The target, a DUF1491 family protein from Alphaproteobacteria: MHDIQAKLLLSVQRALLGAVSSRLRAVTCRWEGVGITLRFVFDGEPADLDFEDAGIVAAEVAADFPAPWTVDEDIARLDYPDDLRPGALALWAFRRKESAMTGNPR

The starting binder, an antibody Fv: VH: EVQLVQSGAEVKKPGESLKISCKGSGYTLSSEWIGWVRQMPGKGLEWMGDINLNNSKTYYSEKFKVQVTISADKSISTAYLQWSSLKASDTAMYYCARRAEDSPQRFEYWGQGTLVTVSS VL: DIVMTQTPLSLSVTPGQPASISCRSSQSLRDFNGTNFLHWYLQKPGQSPQLLIYEGSKRAEGVPDRFSGSGSGTDFTLKISRVEAEDVGVYYCMQGFQRPLTFGQGTKVEIK

Predicted starting complex, target first:
Amino acid sequence: MHDIQAKLLLSVQRALLGAVSSRLRAVTCRWEGVGITLRFVFDGEPADLDFEDAGIVAAEVAADFPAPWTVDEDIARLDYPDDLRPGALALWAFRRKESAMTGNPR
Amino acid sequence: EVQLVQSGAEVKKPGESLKISCKGSGYTLSSEWIGWVRQMPGKGLEWMGDINLNNSKTYYSEKFKVQVTISADKSISTAYLQWSSLKASDTAMYYCARRAEDSPQRFEYWGQGTLVTVSS
Amino acid sequence: DIVMTQTPLSLSVTPGQPASISCRSSQSLRDFNGTNFLHWYLQKPGQSPQLLIYEGSKRAEGVPDRFSGSGSGTDFTLKISRVEAEDVGVYYCMQGFQRPLTFGQGTKVEIK
């Protein structure tokens, strides 16, 4: 029954190989109906390449799911050290290591 | 408080072009999907398509795919619906609607509508 | 495309009496999470549509408790326990399970 969760997480994690820039803070995902959402959160203003990379990741994930499934990317800016958790979707596929970057008390 | 404000009513002739707008305000989430819904006079609601304001990714109903262009300008939080050559059959009320904050699969906020009248 | 069929297409109701509207979909609207992606909207005369019920049975903010939704999968019902003058308009069901998003034909509710 929950094979869909494992399939989605593995698909996203494979698609992220080679697509993670130093500014990407997190990728979270969920499904509703047959719609998958991938949320990419960046430190600083996303560049054109960040939009392109996110689109490629979404397309690669979509290739693992049959019609009528759709995969949509959402691109957000949330500068370090703002908290990622309030805007996160239910499933975490990637989280940048950040705890020691500025001496942040956590 | 989310608000969607649409451009004003239009009276046009067949063959003319038209671009109507839907400007959003009062929301703070990154996900900004705006849908367009047509209502012909005396008829029901028809989903035409939607667009993500951040990346301009667009989905169309097959019925409308070649009839209209959906576009966006994220710098002013605005979505557009555009015809290159209007027909009398395009006479209708056009609504924009924003997906609910907690679920992108339903519309929670609607614009006031833009009446488009196309007649000779 | 998922076809949404509403019945009846028109209702004339004595004030204070109940009303019931049926919506059927050509395939199940229940996803792998068990959520039913069926929503009800009301369009009052001269106004934009407004959300009444979402996910089959949840009332939207500000919607009176005389409105209730039920059903699962392919069969859904909207009920108004006591129809008031302000409830006049056209009621639409809509599926949010997959694109293209589709609406039922609408049910016009009038007061006798």

Antibody residues are marked HC (heavy chain) or LC (light chain) and are numbered sequentially along each chain, without an antibody numbering scheme. All structures and binding outcomes here were computed, not measured.

The site had two main parts. One was a target strand running from Thr70 through the acidic Asp72 and Glu73, met at the start by HC Trp33, HC Lys57, HC Tyr59 and LC Arg99. The other was the target's Gly33–Val34 loop and the strand leading into it, met by LC Asp31, LC Asn33, LC Phe37, LC Phe97 and HC Ser103. Alongside, LC Phe32 lay against target Ile4, Trp31 and Trp69. Each mutant was made from and compared with the baseline, meaning the best design up to that point.

## Mutant 1: HC p.Tyr59Phe

Given HC p.Tyr59Phe, the mutant was expected to fall far short of the baseline in binding the target. In CDR-H2, the tyrosine had rested against target Thr70 and Asp72 and hydrogen-bonded to Asp72. Phenylalanine keeps the ring but lacks the hydroxyl, which suggests that this polar group mattered. The mutant could not be placed reliably on the target, so its contacts were unknown.

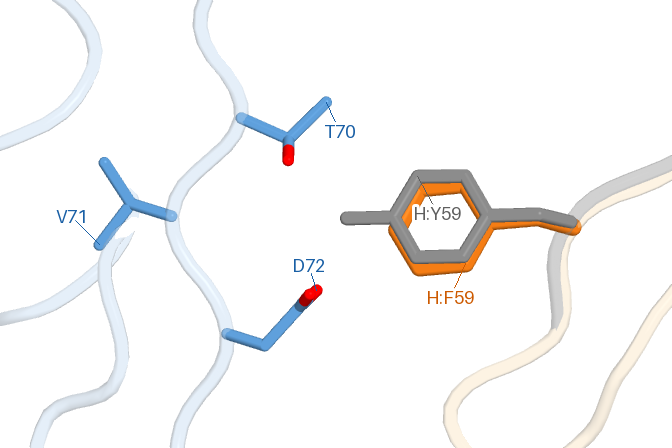
HC p.Tyr59Phe laid onto the baseline pose near target Thr70, Val71 and Asp72, with the old side chain gray, the new one orange and target residues blue. Here and below, any dashes link polar atoms that lie close in one sampled model; the discussion ignores those that don't recur across predictions.

## Mutant 2: HC p.Lys57Pro

With HC p.Lys57Pro, the binder was predicted to hold the target much less firmly. This CDR-H2 lysine had formed salt bridges with target Asp72 and Glu73 and a hydrogen bond to the Val71 backbone. No dependable pose emerged for the mutant. Proline offers neither a charge nor a hydrogen-bond donor, and its ring may also have strained the local backbone.

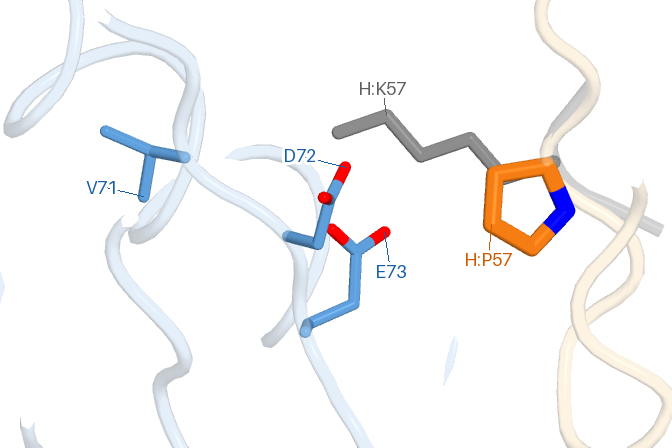
HC p.Lys57Pro laid onto the baseline pose beside target Val71, Asp72 and Glu73.

## Mutant 3: LC p.Phe97Thr

The computed binding outcome for LC p.Phe97Thr, relative to the baseline, was a large loss. The CDR-L3 phenylalanine had covered target Gly33 and Val34, while its backbone hydrogen-bonded to that of Val34. With threonine, the binding arrangement was uncertain. A small, branched side chain probably could not cover the loop as the flat ring had.

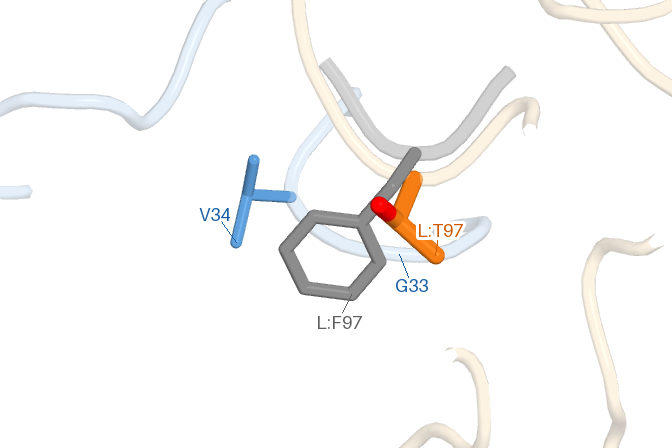
LC p.Phe97Thr with target Gly33 and Val34.

## Mutant 4: HC p.Pro104Asn

For HC p.Pro104Asn, the predicted verdict was a large gain, and this mutant became the baseline. The CDR-H3 proline had only grazed target Arg30 and Glu32. Asparagine hydrogen-bonded to target Thr37 and, through its backbone, to Glu32. Replacing proline frees a backbone NH and here added a polar side chain, which plausibly explained the gain.

Contacts also changed elsewhere. HC Trp33 and HC Asn52 gained hydrogen bonds to the target Glu73 backbone, and HC Asn54 settled against target Phe51. Meanwhile, target Asp72 lost its salt bridge with HC Lys57 and its hydrogen bond and packing with HC Tyr59.

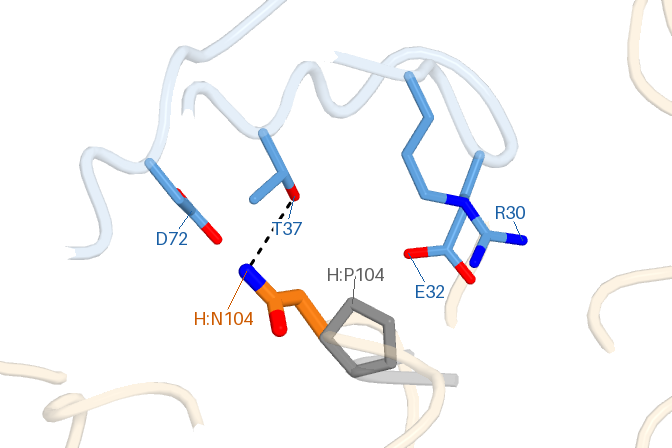
HC p.Pro104Asn with target Arg30, Glu32, Thr37 and Asp72.

## Mutant 5: HC p.Ser103Asn

Given HC p.Ser103Asn, the mutant was expected to bind less well than the baseline. Serine had hydrogen-bonded to target Glu32, whereas asparagine merely brushed it, perhaps being too long for the same geometry. HC Lys57 and HC Tyr59 recovered their polar contacts with target Asp72. However, HC Trp33 and HC Asn52 lost their bonds to the target backbone at Glu73, and HC Tyr59 lost one at Val71.

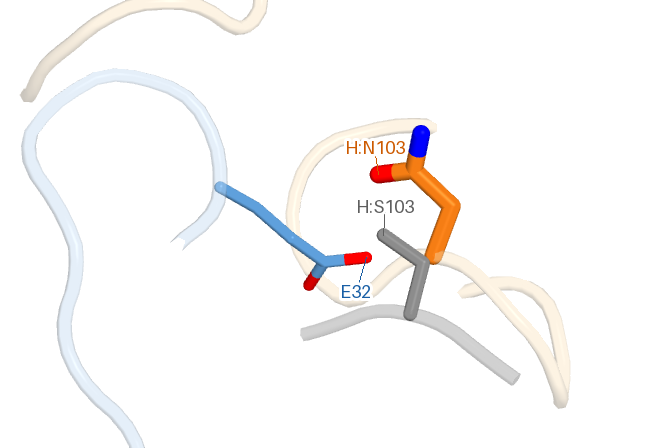
HC p.Ser103Asn beside target Glu32.

## Mutant 6: LC p.Asp31Trp

With LC p.Asp31Trp, the binder's modelled hold on the target was far weaker. The CDR-L1 aspartate had sat against target Gly33 and hydrogen-bonded to its backbone. The mutant gave no trustworthy pose. Glycine lets a partner come close to the main chain, and a bulky indole probably could not fit where the short polar group had.

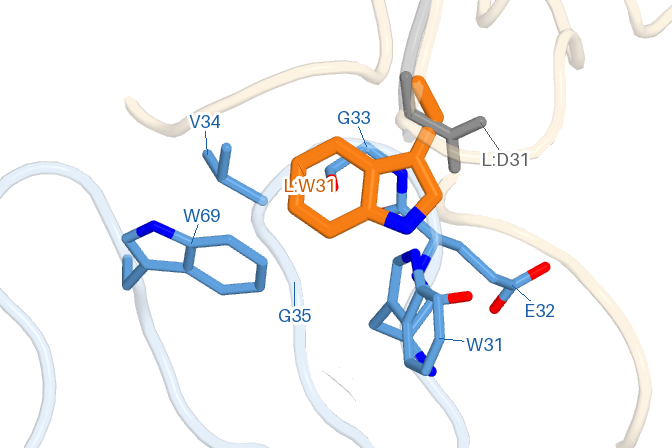
LC p.Asp31Trp laid onto the baseline pose near target Trp31 through Gly35 and Trp69.

## Mutant 7: HC p.Leu29Ile

Against the baseline, the predicted outcome for HC p.Leu29Ile was a wash, and leucine was kept. This CDR-H1 residue had made no consistent contact with the target, while isoleucine touched target Ala76. The two isomers were apparently interchangeable here, and the added contact brought no evident benefit.

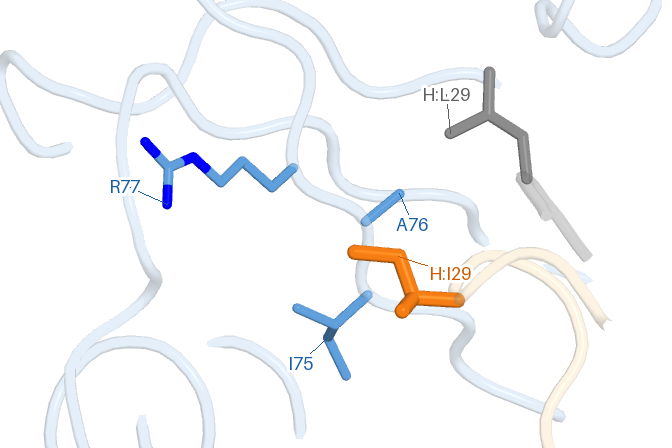
HC p.Leu29Ile near target Ile75, Ala76 and Arg77, with the old binder laid onto the new pose.

## Mutant 8: HC p.Asn54Leu

The computed verdict on HC p.Asn54Leu was neutral, so the baseline stood. In CDR-H2, asparagine had leaned on target Phe51, and leucine reached both Phe51 and Ile75. Leucine suits such nonpolar neighbours, but extra hydrophobic contact alone seemed to add little at this position.

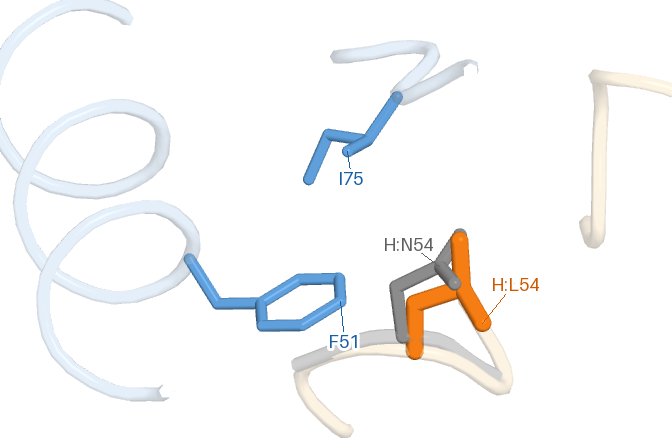
HC p.Asn54Leu with target Phe51 and Ile75.

## Mutant 9: LC p.Asp31Leu

Given LC p.Asp31Leu, the mutant was expected to trail the baseline by a wide margin. Its position on the target could not be settled. Leucine is much nearer to aspartate in size than tryptophan is, but its side chain cannot hydrogen-bond to the target Gly33 backbone. Together, the two substitutions suggested a need for polarity as well as fit.

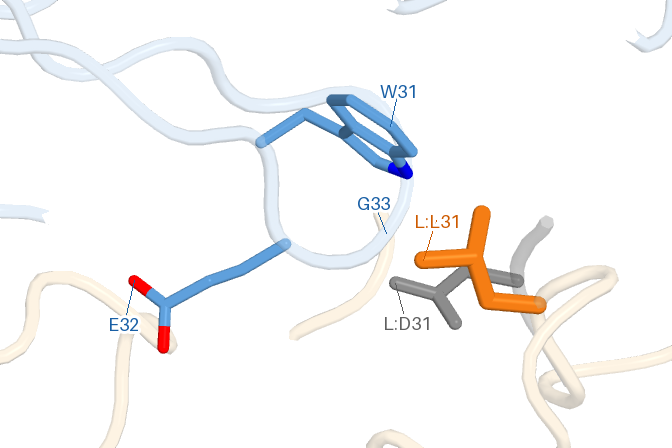
LC p.Asp31Leu laid onto the baseline pose beside target Trp31, Glu32 and Gly33.

## Mutant 10: HC p.Leu29Phe

With HC p.Leu29Phe, the binder was predicted to grip the target far less firmly. Leucine had no lasting target contact and the mutant had no reliable pose, so contacts did not explain the result. Since isoleucine was tolerated, one possibility is that the larger ring disturbed the packing that supports CDR-H1.

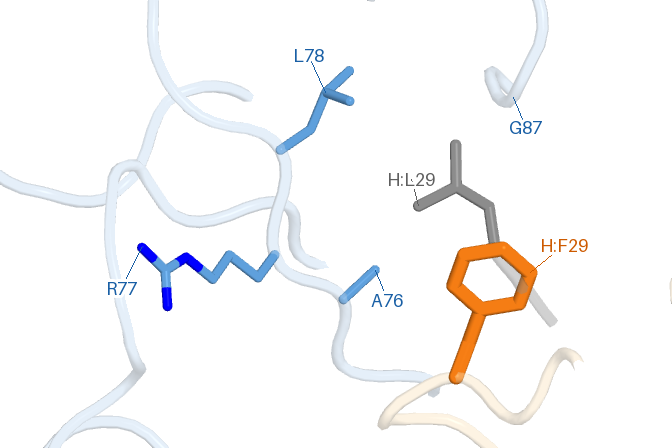
HC p.Leu29Phe laid onto the baseline pose near target Ala76, Arg77, Leu78 and Gly87.

## Mutant 11: HC p.Trp33Arg

The modelled binding outcome for HC p.Trp33Arg was a gain over the baseline, and the mutation was carried forward. The CDR-H1 tryptophan had pressed against target Asp72 and hydrogen-bonded to the Glu73 backbone. Arginine gave up that bond, kept the packing and formed a salt bridge with Asp72. A long, positive side chain probably suited this acidic strand better than a neutral ring.

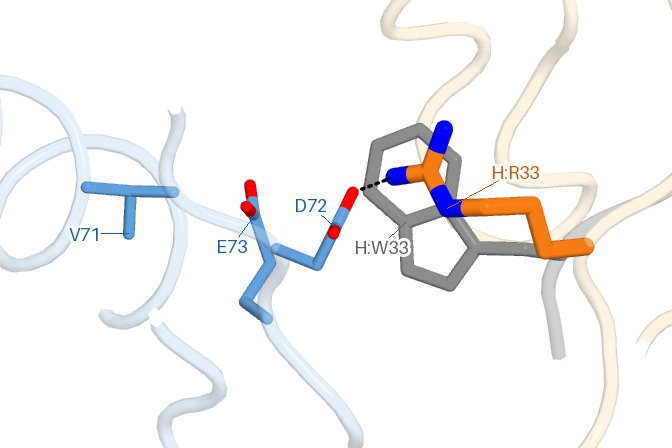
HC p.Trp33Arg with target Val71, Asp72 and Glu73.

## Mutant 12: LC p.Phe97Leu

For LC p.Phe97Leu, the predicted verdict was a loss. Leucine preserved the contact with target Gly33 and the backbone bond to Val34, but it no longer packed against Val34. A new contact between HC Ser30 and target Ala76 did not make up the difference. As with threonine, the likely shortcoming was incomplete coverage of the loop.

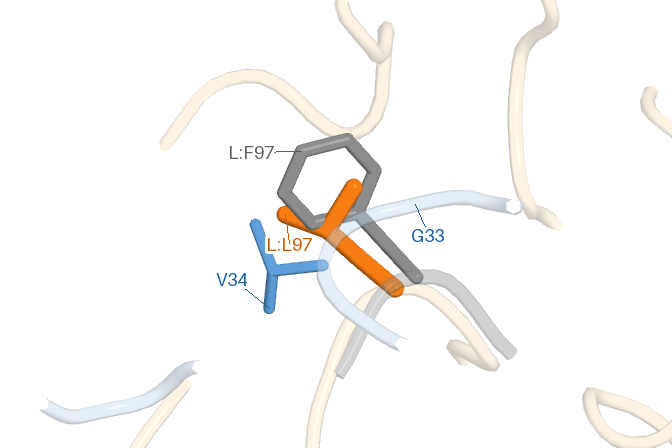
LC p.Phe97Leu beside target Gly33 and Val34.

## Mutant 13: HC p.Asn54Gln

Given HC p.Asn54Gln, the mutant was expected to surpass the baseline in binding, and it took over that role. Where asparagine had touched target Phe51, glutamine lay against Ile75 and hydrogen-bonded to its backbone. The gain came despite a lost salt bridge between HC Arg99 and target Asp74. Leucine had also reached Ile75, without benefit in an earlier baseline, so the hydrogen bond from the longer amide was the likelier cause.

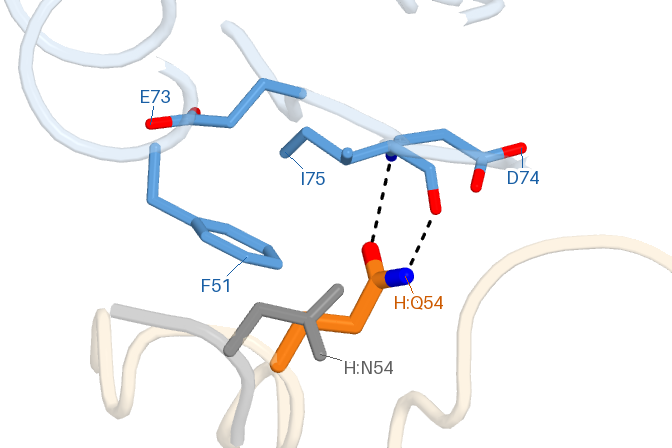
HC p.Asn54Gln with target Phe51, Glu73, Asp74 and Ile75.

## Mutant 14: HC p.Asp102Gln

With HC p.Asp102Gln, the binder was computed to hold the target about as firmly, and aspartate stayed. Both residues hydrogen-bonded to target Arg30 through their own backbone, which probably explained why the side-chain swap mattered little. HC Asn55 lost a hydrogen bond to target Glu73 at no apparent net cost.

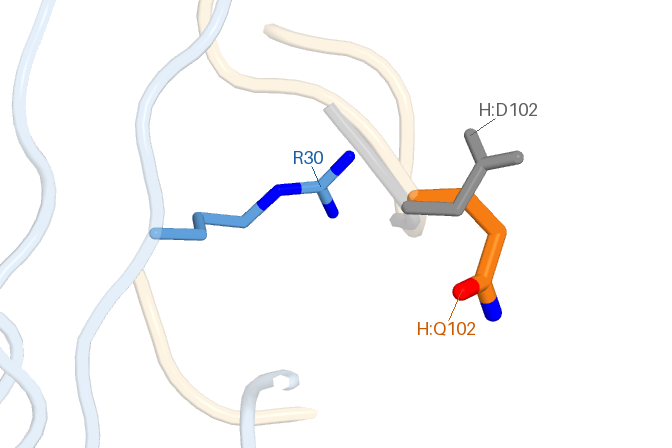
HC p.Asp102Gln beside target Arg30.

## Mutant 15: HC p.Asn52Arg

Compared with the baseline, the predicted outcome for HC p.Asn52Arg was a loss. Asparagine had hydrogen-bonded to the target Glu73 backbone. Arginine instead rested on target Asp74 without forming a salt bridge, while HC Gln54 gained contact with target Phe51. Positive charge near an acidic strand was apparently no substitute for a well-placed hydrogen bond.

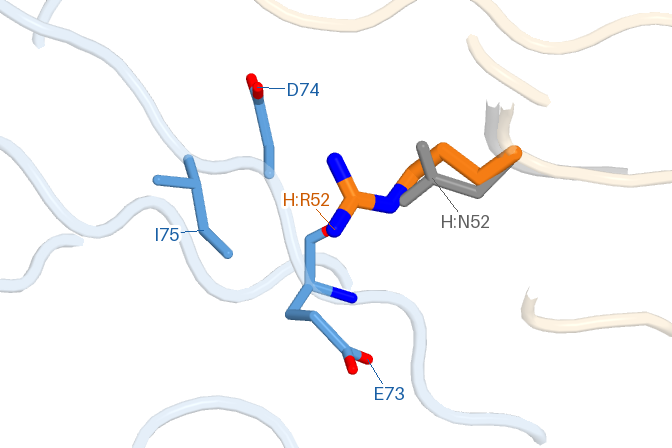
HC p.Asn52Arg with target Glu73, Asp74 and Ile75.

## Mutant 16: LC p.Asn33Ile

The modelled verdict on LC p.Asn33Ile was a large loss. The CDR-L1 asparagine had nestled against target Trp31 and hydrogen-bonded to its backbone, whereas isoleucine made no persistent contact. The pose shifted, HC Gln54 lost its bond and packing with target Ile75, and HC Asn55 lost its bond to target Glu73. This light-chain contact may therefore have helped to position the whole Fv.

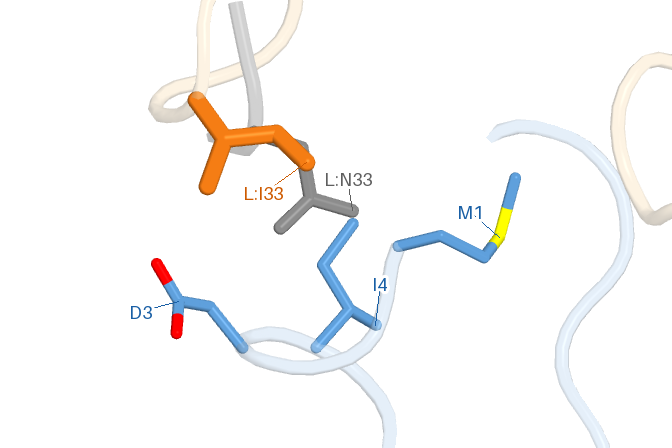
LC p.Asn33Ile near target Met1, Asp3 and Ile4, with the old binder laid onto the new pose.

## Mutant 17: LC p.Asn33Gln

Given LC p.Asn33Gln, the mutant was expected to roughly equal the baseline in binding, and it was not adopted. Glutamine retained both the packing against target Trp31 and the bond to its backbone. Set beside the isoleucine result, this suggested that the amide mattered more than the exact side-chain length.

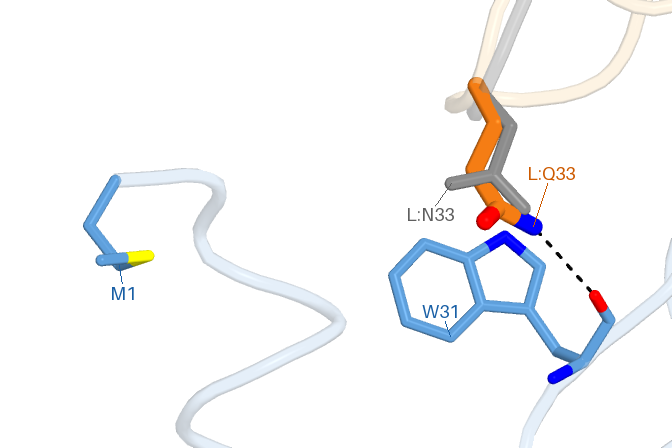
LC p.Asn33Gln with target Met1 and Trp31.

## Mutant 18: LC p.Phe97His

With LC p.Phe97His, the binder's predicted hold was about as firm as before, and phenylalanine remained. Histidine reproduced the packing against target Gly33 and Val34 and the backbone bond to Val34. Because this more polar ring served where leucine and threonine had fallen short, a flat aromatic shape seemed more important than hydrophobicity.

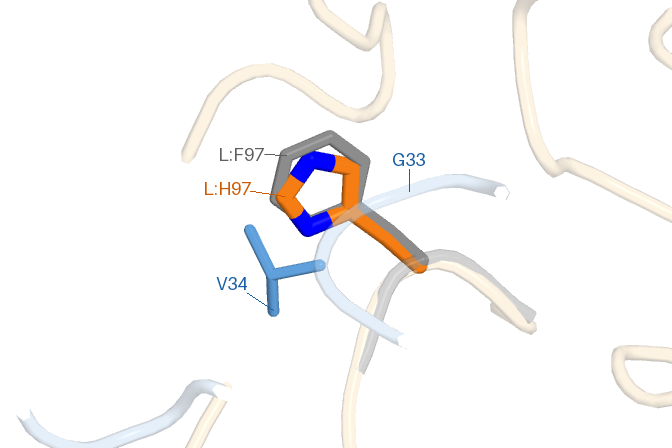
LC p.Phe97His with target Gly33 and Val34.

## The best design and what the predictions favored

The best design carried HC p.Trp33Arg + p.Asn54Gln + p.Pro104Asn, with the light chain unchanged. It had a confidently modelled interface and was predicted to bind far better than the start.

Its sequence: VH: EVQLVQSGAEVKKPGESLKISCKGSGYTLSSERIGWVRQMPGKGLEWMGDINLQNSKTYYSEKFKVQVTISADKSISTAYLQWSSLKASDTAMYYCARRAEDSNQRFEYWGQGTLVTVSS VL: DIVMTQTPLSLSVTPGQPASISCRSSQSLRDFNGTNFLHWYLQKPGQSPQLLIYEGSKRAEGVPDRFSGSGSGTDFTLKISRVEAEDVGVYYCMQGFQRPLTFGQGTKVEIK

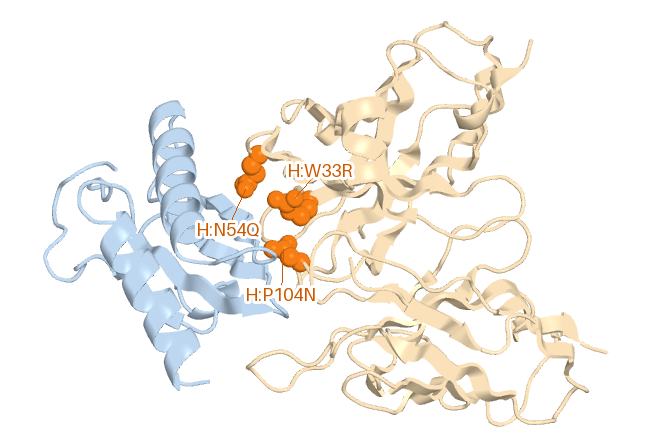
The whole final complex, with the target pale blue, the binder pale orange and the side chains that differ from the start as orange spheres.

Along the target's Thr70–Ile75 strand, the predictions favored well-placed positive charges together with hydrogen bonds to the backbone. HC Arg33 and LC Arg99 paired with target Asp72, and HC Lys57 with target Glu73. HC Tyr59, HC Asn52 and HC Gln54 bonded to the target backbone at Val71, Glu73 and Ile75 respectively. Those three positions fared best with a hydroxyl-bearing ring, a short amide and a longer amide, in that order.

Around target Arg30–Thr37, the predictions favored compact polar residues at LC Asp31, HC Ser103 and HC Asn104, either amide at LC position 33, and a flat ring at LC position 97. LC Phe32 and LC Phe37 supplied further packing, although neither was varied. HC position 102, which made its contact through the backbone, accepted aspartate or glutamine.

The changes to avoid, by these predictions, were nonpolar replacements at LC positions 31 and 33, removal of the HC Tyr59 hydroxyl, proline at HC position 57 or 104, and loss of the ring at LC position 97. The larger residues tried at HC positions 29, 52 and 103 were also disfavored. Overall, the predictions favored polar groups that reached a specific partner on the target over added hydrophobic contact alone.